# Reading a Minibinder Interface, One Swap at a Time

Our target is a rubrerythrin diiron-binding domain-containing protein from Planctomycetota: MKPELKQALDQARKLEMDGIEFYTQAAEGCGVLSGKRMFESFAADERRHLRIITDLAEGIGVDVAGMPMPRDEIRTLFTEATERLGDYVEATSDESDAVRVAMGMEKESYDLYAGQAETADDEAVRQLFERLAREENQHYEMLENTIEYLTSNEEWFLWKEWALIVGDQSSLGTG

Against it we set a 74-residue minibinder, our starting design: RSELERIMASGASDEEKLRQLRHLLRELRAEALSLEDPPFPHRGLSEEEYEEYKRQKREIFRAYREVKARIAAR

The predicted pose of the binder on its target:
Amino acid sequence: MKPELKQALDQARKLEMDGIEFYTQAAEGCGVLSGKRMFESFAADERRHLRIITDLAEGIGVDVAGMPMPRDEIRTLFTEATERLGDYVEATSDESDAVRVAMGMEKESYDLYAGQAETADDEAVRQLFERLAREENQHYEMLENTIEYLTSNEEWFLWKEWALIVGDQSSLGTG
Amino acid sequence: RSELERIMASGASDEEKLRQLRHLLRELRAEALSLEDPPFPHRGLSEEEYEEYKRQKREIFRAYREVKARIAAR
């Protein structure tokens, strides 16, 4: 394994571990079910990323084709109609700040993965980093929509409102 | 802008307006962004175009809150 790749994988492992901790704590501190579940889903994605990176560093082949994308996981998670209508919960400034911090962390991970994809010599490695970059990009867009919603409304989106934050062009089966 | 105003001025129920606003948001993205996972930082748009796209999203989100508040007041 090239020294540059090894250094990138070490950095990636640290970013993913920081992300897992961050999203786990954000979920714990979120008083709204919709936000809590979103953060938990992102933490689960980051745990999967850590496994992928660890396997790559050990020379173990990784097949990501059967793994769900973060946007699809959120869609699946939120399609159940379990919440009652009408519950309003104010968003705190700490929650909004947490989303902004998360956006910065996602951008950092995206830049690392996109950069590694550009320089990869191995096609399988390149495709793996491209997949990881695409997953972080999906996290970022959902967080960006969340901050726009929180800023505009001063309250969290409800369970049934997940479509507002997903940023999906091609999947309109929610209606 | 004109579509948002049409929805808000329409005779549709508030519940239907919420559905239409969610749909409008998806249509805004589909019209403004050509890829499902468009790249950082401006999603393939100029900085000015991207700020305008975000401004339009905020308008839709505010309209959405307005309709929700009407439903809650009933």
């Amino acid at each position: 394994m090239k020294p540059e790749l090894k250094q990138a994988l070490d950095q990636a492992r640290k970013l993913e571990m920081d992300g897992i901790e961050f999203y786990t704590q954000a979920a714990e501190g979120c008083g709204v079910l919709s936000g809590k579940r979103m953060f938990e889903s992102f933490a689960a994605d980051e745990r999967r990323h850590l496994r992928i990176i660890t396997d790559l560093a050990e020379g173990i082949g990784v097949d990501v084709a059967g793994m769900p994308m973060p946007r699809d996981e959120i869609r699946t998670l939120f399609t159940e109609a379990t919440e009652r209508l009408g519950d309003y919960v104010e968003a705190t400034s700490d929650e909004s700040d947490a989303v902004r911090v998360a956006m910065g962390m996602e951008k950092e991970s995206y830049d690392l993965y996109a950069g590694q994809a550009e320089t990869a010599d191995d096609e399988a490695v390149r495709q793996l980093f491209e997949r990881l970059a695409r997953e972080e990009n999906q996290h970022y867009e959902m967080l960006e929509n969340t901050i726009e919603y929180l800023t505009s409304n001063e309250e969290w989106f409800l369970w049934k409102e997940w479509a507002l934050i997903v940023g999906d062009q091609s999947s309109l089966g929610t209606g | 802008r004109s579509e948002l105003e049409r929805i808000m001025a329409s005779g549709a129920s508030d519940e239907e307006k919420l559905r239409q606003l969610r749909h409008l948001l998806r249509e805004l993205r589909a019209e403004a962004l050509s890829l499902e996972d468009p790249p950082f930082p401006h999603r393939g748009l100029s900085e000015e175009e991207y700020e305008e796209y975000k401004r339009q999203k905020r308008e839709i989100f505010r309209a959405y809150r307005e309709v929700k508040a009407r439903i809650a007041a009933r």

Everything we say here about structure or binding is computed by a model; nothing has been measured.

What does the site look like? Most of it is helical. The target offers acids (Glu141, Glu144, Glu148), a basic residue (Arg71), and greasy or aromatic surface (Tyr110, Tyr140, Leu164). Loop residues such as Tyr88 and Glu161 sit at one edge. The binder answers with its second helix, its third helix and the loop between them. Each variant is compared with the baseline, meaning the best design so far, and a swap is carried forward only if it is predicted to beat that baseline.

## Phenylalanine in place of Arg43

Is phenylalanine in place of Arg43, in the binder's loop, an upgrade over the baseline?

Result: Yes, it's a predicted upgrade, and it becomes the new baseline. Arg43 hydrogen-bonds to the target's Asn137. Phe43 gives that up and lies against the target's Tyr140 and Glu141 instead. A likely reason is that an aromatic ring suits a tyrosine neighbor better than a charged chain does.

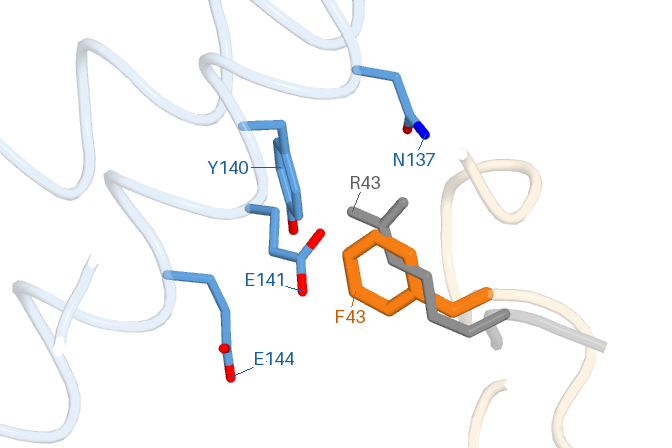
Phenylalanine in place of Arg43, near target residues Asn137, Tyr140, Glu141 and Glu144; the old side chain is gray, the new one orange and the target's residues blue. These views use one predicted model apiece and draw its polar contacts as dashes; a bond that most other predictions lack is treated as absent in the text.

## Glutamate in place of Leu33

Is the variant with glutamate in place of Leu33, also in the loop, worth pursuing?

Result: No, it is predicted to bind far worse, so the baseline stays. Leu33 makes only slight contact with the target's Glu141, and Glu33 holds no lasting contact at all. Elsewhere, the binder's Phe43 loses its touch on the target's Tyr140. The contacts explain only part of so large a drop; perhaps a second negative charge near Glu141 is unwelcome.

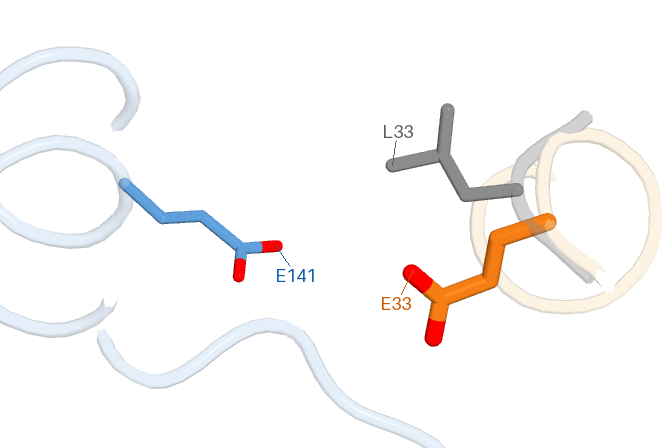
Glutamate in place of Leu33, near target residue Glu141.

## Asparagine in place of Lys68

Suppose we put asparagine in place of Lys68, near the end of the binder's third helix. Does the binder stick better to the target?

Result: Yes, binding is predicted to improve, and the swap is carried forward. Lys68 lies against the target's Tyr88 and Glu161 and pairs its charge with Glu161. Asn68 loses that charge pair but hydrogen-bonds to both residues. It seems that a short polar side chain can serve this edge without a full charge.

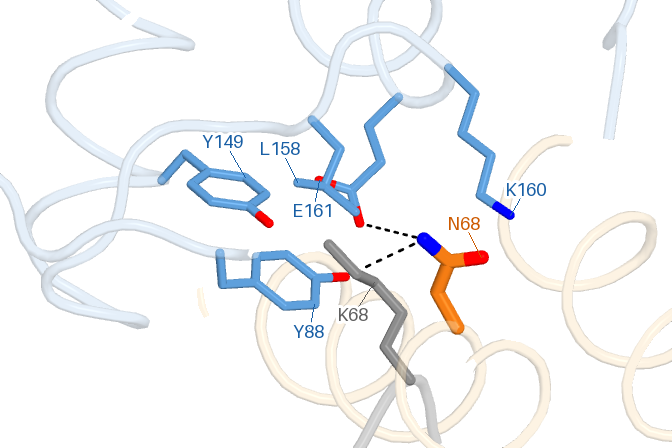
Asparagine in place of Lys68, near target residues Tyr88, Tyr149, Leu158, Lys160 and Glu161.

## Isoleucine in place of Phe40

Does isoleucine in place of Phe40, in the loop, improve binding, or is it a liability?

Result: It improves predicted binding, and we have a new baseline. Phe40 sits against the target's Lys107, Tyr110 and Tyr140. Ile40 keeps all three and adds Asn137, while the binder's neighboring Pro41 now reaches Lys107. The pocket appears to want a greasy side chain, though not necessarily an aromatic one.

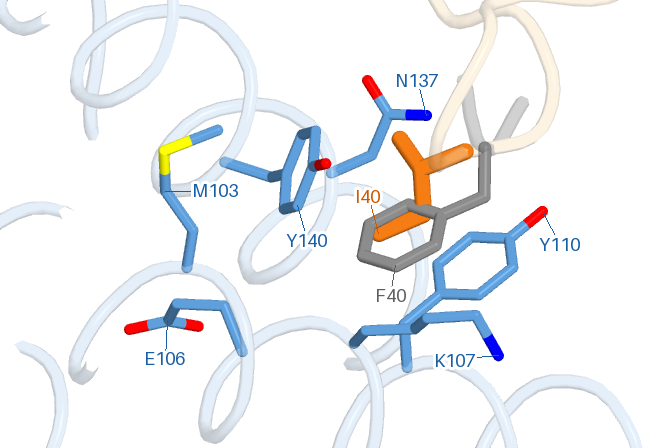
Isoleucine in place of Phe40, near target residues Met103, Glu106, Lys107, Tyr110, Asn137 and Tyr140.

## Histidine in place of Glu36

What happens to binding when histidine takes the place of Glu36, in the loop?

Result: It is expected to go down, by a large margin, and the baseline stands. Glu36 rests against the target's Gln169, close to the region of Arg71. His36 finds no lasting partner, and the binder's Ile40 and Pro41 both let go of the target's Lys107. One inference is that losing the acid's negative charge hurts near a basic residue.

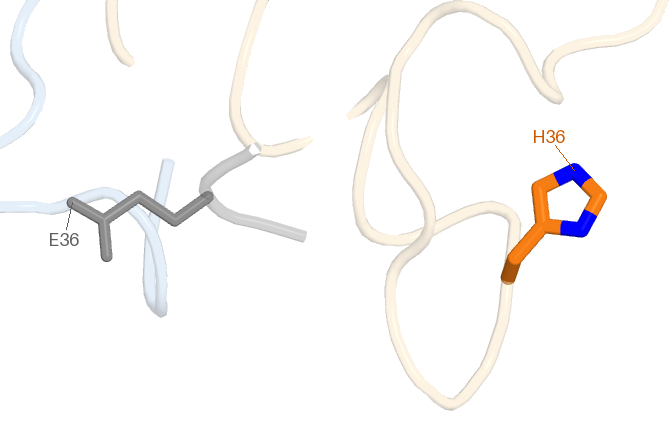
Histidine in place of Glu36, with the old binder laid onto the new pose; no target residue is close enough to be drawn.

## Isoleucine in place of Leu33

We return to the loop's Leu33. Does isoleucine there reduce binding to the target?

Result: No, predicted binding holds at about the same level, so the baseline is kept. Leu33 has little contact to lose, and Ile33 makes none that lasts. The two side chains are equally greasy and alike in size, which probably explains the small effect. Set this beside glutamate at the same position: one uncharged side chain trades for another, but a negative charge does not.

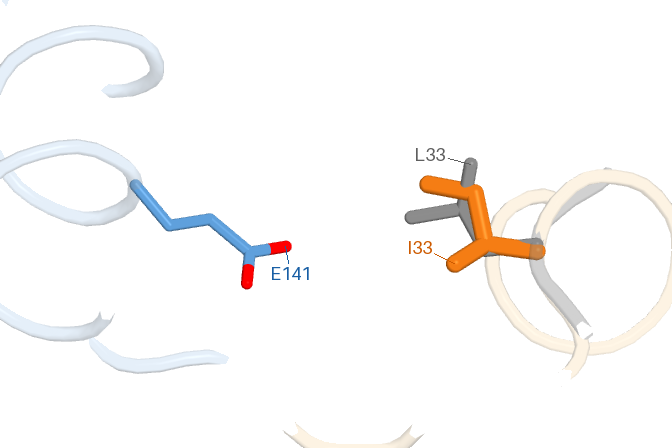
Isoleucine in place of Leu33, near target residue Glu141.

## Arginine in place of Leu25

Is arginine in place of Leu25, on the binder's second helix, an upgrade over the baseline?

Result: No, it's a predicted downgrade, and a large one; the baseline stays. Leu25 nestles against the target's Leu164, one greasy side chain on another. For Arg25 the model offers no placement we can trust, so its new contacts are unknown. A long charged chain is plausibly a poor match for a leucine.

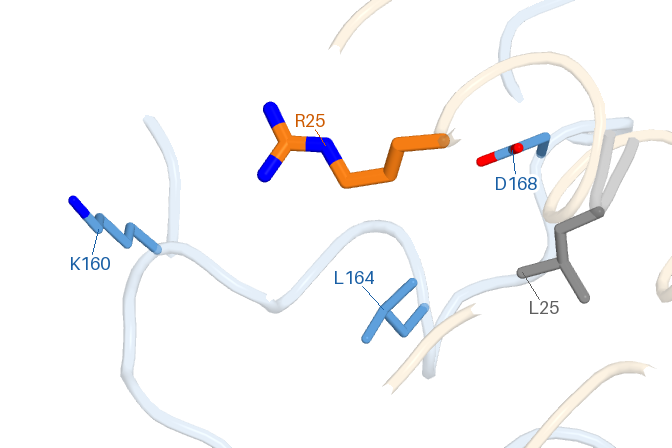
Arginine in place of Leu25, laid onto the earlier design's pose, near target residues Lys160, Leu164 and Asp168.

## Arginine in place of Glu36

Is the variant with arginine in place of Glu36 worth pursuing?

Result: No, it is predicted to bind far worse, and the baseline is unchanged. The contact with the target's Gln169 goes, and Arg36 settles on nothing. The damage spreads: the binder's Asp37 loses its salt bridge to the target's Arg71, and Leu25 loses Leu164. Placing a positive charge near Arg71 likely invites repulsion.

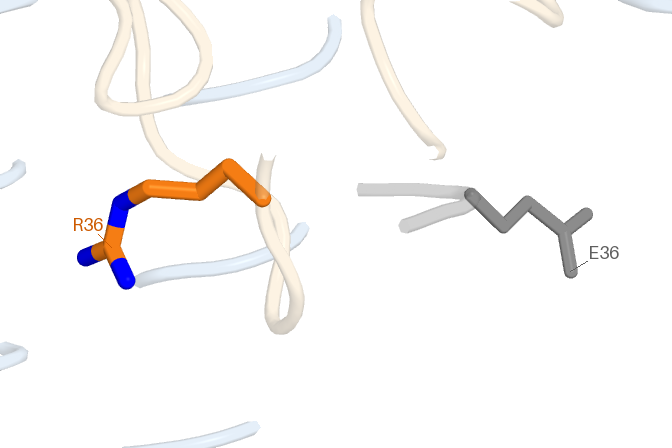
Arginine in place of Glu36, with the old binder laid onto the new pose; no target residue is close enough to be drawn.

## Aspartate in place of Arg58

Now to the middle of the third helix. Does aspartate in place of Arg58 make the binder stick better?

Result: No, it makes predicted binding far worse, so we keep the baseline. Arg58 forms a salt bridge with the target's Glu148 and also covers Thr151 and Ser152. Asp58 leaves two negative charges facing each other. Repulsion where there was attraction is the natural inference.

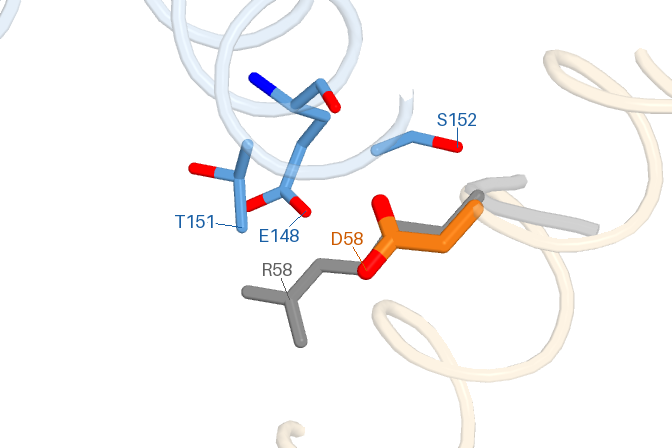
Aspartate in place of Arg58, near target residues Glu148, Thr151 and Ser152.

## Aspartate in place of Glu36

Does aspartate in place of Glu36 improve binding, or is it a liability?

Result: Neither; it's predicted to be about neutral, and the baseline stays. Asp36 only grazes the target's Arg71, Glu141 and Gln169, where Glu36 rests on Gln169. Histidine and arginine both fail badly here, so the shared feature of the two tolerated residues, a negative charge, probably matters more than length.

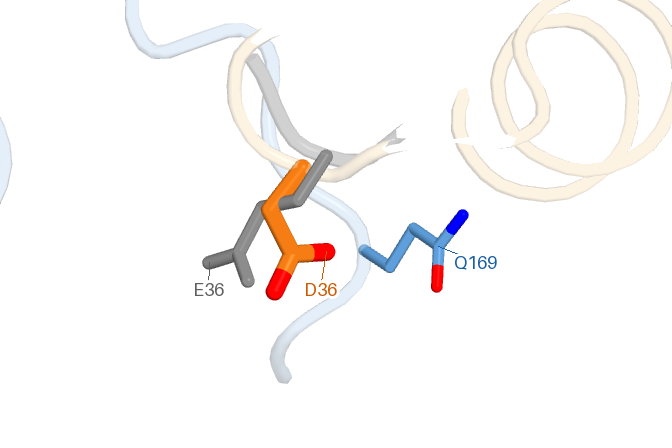
Aspartate in place of Glu36, near target residue Gln169.

## Glutamine in place of Arg29

What happens to binding when glutamine replaces Arg29, on the second helix?

Result: It is expected to go down sharply, and the baseline holds. Arg29 pairs with the target's Glu141, even though it also sits near the like-charged Arg71. Gln29 merely touches Gly167, and the binder's Asp37 loses its own salt bridge to Arg71. The missing positive charge is the likeliest reason.

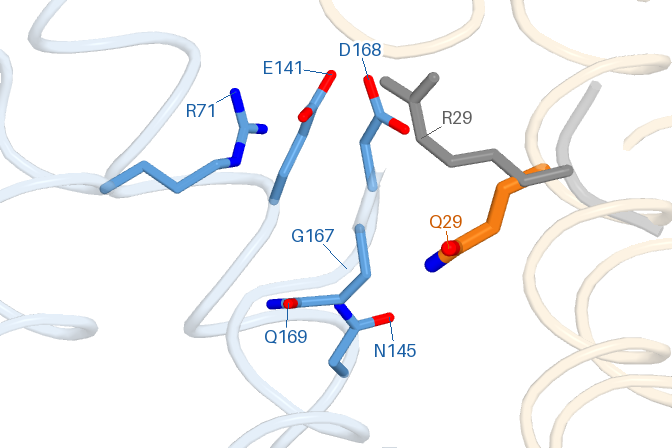
Glutamine in place of Arg29, near target residues Arg71, Glu141, Asn145, Gly167, Asp168 and Gln169.

## Glutamine in place of Asp37

Does glutamine in place of Asp37, in the loop, reduce binding to the target?

Result: Yes, it is predicted to reduce it greatly, so the baseline stays. Asp37 forms a salt bridge with the target's Arg71. Gln37, being neutral, cannot. It does gain hydrogen bonds, to Glu144, Asn145 and the backbone of Glu141, but the whole binder shifts, and Arg29 loses its pairing with Glu141. New hydrogen bonds evidently don't guarantee a better prediction.

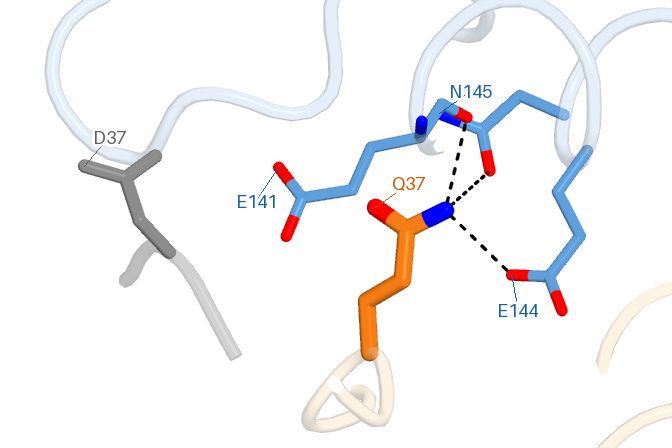
Glutamine in place of Asp37, with the old binder laid onto the new pose, near target residues Glu141, Glu144 and Asn145.

## Asparagine in place of Arg58

Is asparagine in place of Arg58 an upgrade over the baseline?

Result: No, it's a predicted downgrade, though less severe than aspartate, and the baseline remains. Asn58 still hydrogen-bonds to the target's Glu148 and Ser152, but the salt bridge and the contact with Thr151 are gone. A neutral side chain avoids repulsion without, it seems, replacing the attraction.

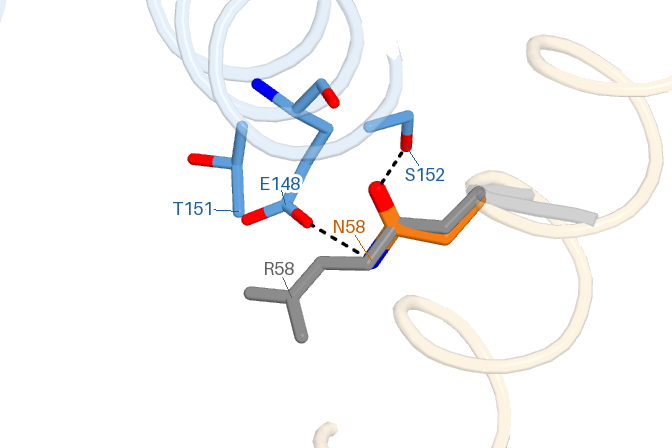
Asparagine in place of Arg58, near target residues Glu148, Thr151 and Ser152.

## Leucine in place of Phe61

Is the variant with leucine in place of Phe61, on the third helix, worth pursuing?

Result: No, it is predicted to bind far worse; the baseline stays. Phe61 lies across the target's Asn145, Glu148, Tyr149 and Leu164, and its backbone hydrogen-bonds to Asn153. Leu61 keeps all but Asn145 and that backbone bond. Leucine is greasy too, so the loss of the larger aromatic ring is the probable cause.

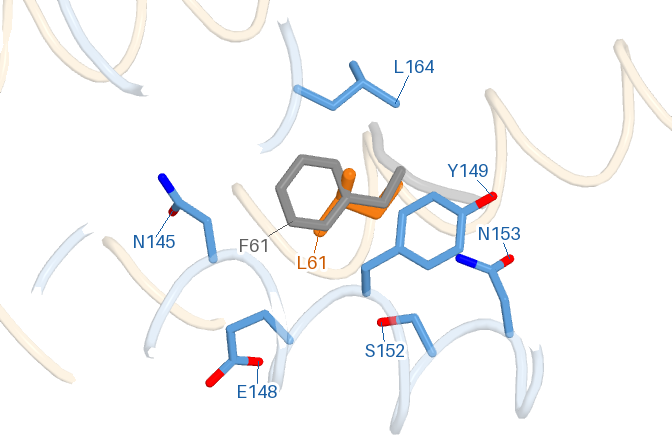
Leucine in place of Phe61, near target residues Asn145, Glu148, Tyr149, Ser152, Asn153 and Leu164.

## Glutamate in place of Arg29

Does glutamate in place of Arg29 make the binder stick better to the target?

Result: No, predicted binding becomes far worse, and the baseline is kept. The salt bridge to the target's Glu141 disappears, and Glu29 rests on Gln169. As with glutamine, Asp37 also loses its pairing with Arg71. Neither a neutral nor a negative side chain appears able to stand in for the positive charge.

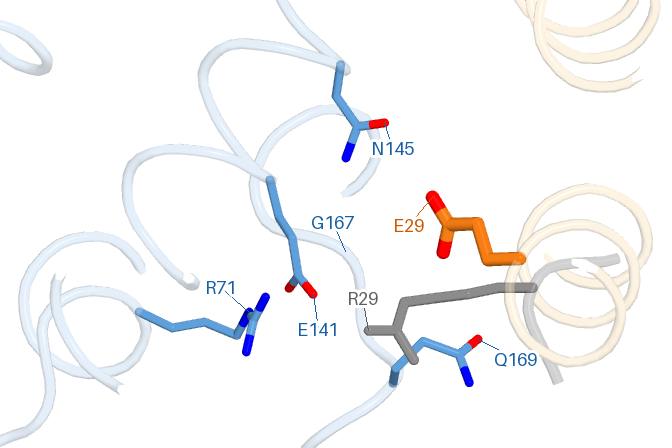
Glutamate in place of Arg29, near target residues Arg71, Glu141, Asn145, Gly167 and Gln169.

## Threonine in place of Arg58

Does threonine in place of Arg58 improve binding, or is it a liability?

Result: It's a predicted liability, of plain rather than drastic size, so the baseline stands. Thr58 hydrogen-bonds to the target's Glu148 and touches Ser152, but it is short and uncharged. Like asparagine, it probably falls short because it cannot form the salt bridge.

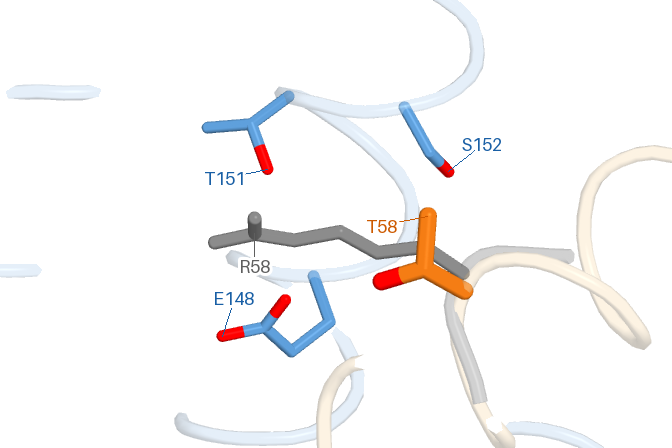
Threonine in place of Arg58, near target residues Glu148, Thr151 and Ser152.

## The best design and what this target wants

The overall best design carries phenylalanine at 43, asparagine at 68 and isoleucine at 40, and it is predicted to bind far better than the start: RSELERIMASGASDEEKLRQLRHLLRELRAEALSLEDPPIPHFGLSEEEYEEYKRQKREIFRAYREVNARIAAR

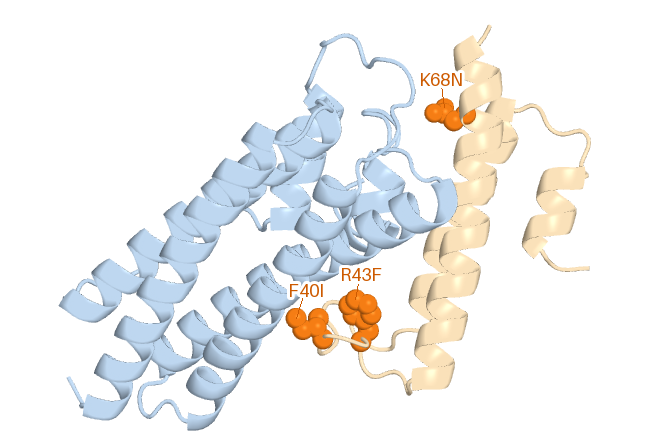
The whole final complex, with the target pale blue, the binder pale orange, and the side chains that differ from the start shown as orange spheres.

So what do the predictions favor in a binder for this target? First, charges matched to their partners. Keep arginine at 29 for the target's Glu141 and at 58 for Glu148; every replacement tried at either position is predicted to hurt. Keep aspartate at 37 for Arg71, and an acid at 36, where glutamate and aspartate score alike.

Second, greasy and aromatic side chains where the target is greasy or aromatic. Leucine at 25 meets Leu164, phenylalanine at 61 spans Tyr149 and Leu164, isoleucine at 40 sits by Tyr110 and Tyr140, and phenylalanine at 43 meets Tyr140. Position 33 touches little, yet the predictions favor keeping it greasy.

Third, at the edge by Tyr88 and Glu161, a short polar asparagine at 68 is favored over lysine, though only that one replacement is tested.

What should we avoid? Negative charge facing the target's glutamates, positive charge at 36, and arginine at 25. Be wary, too, of counting hydrogen bonds: glutamine at 37 gains several and is still predicted to bind far worse.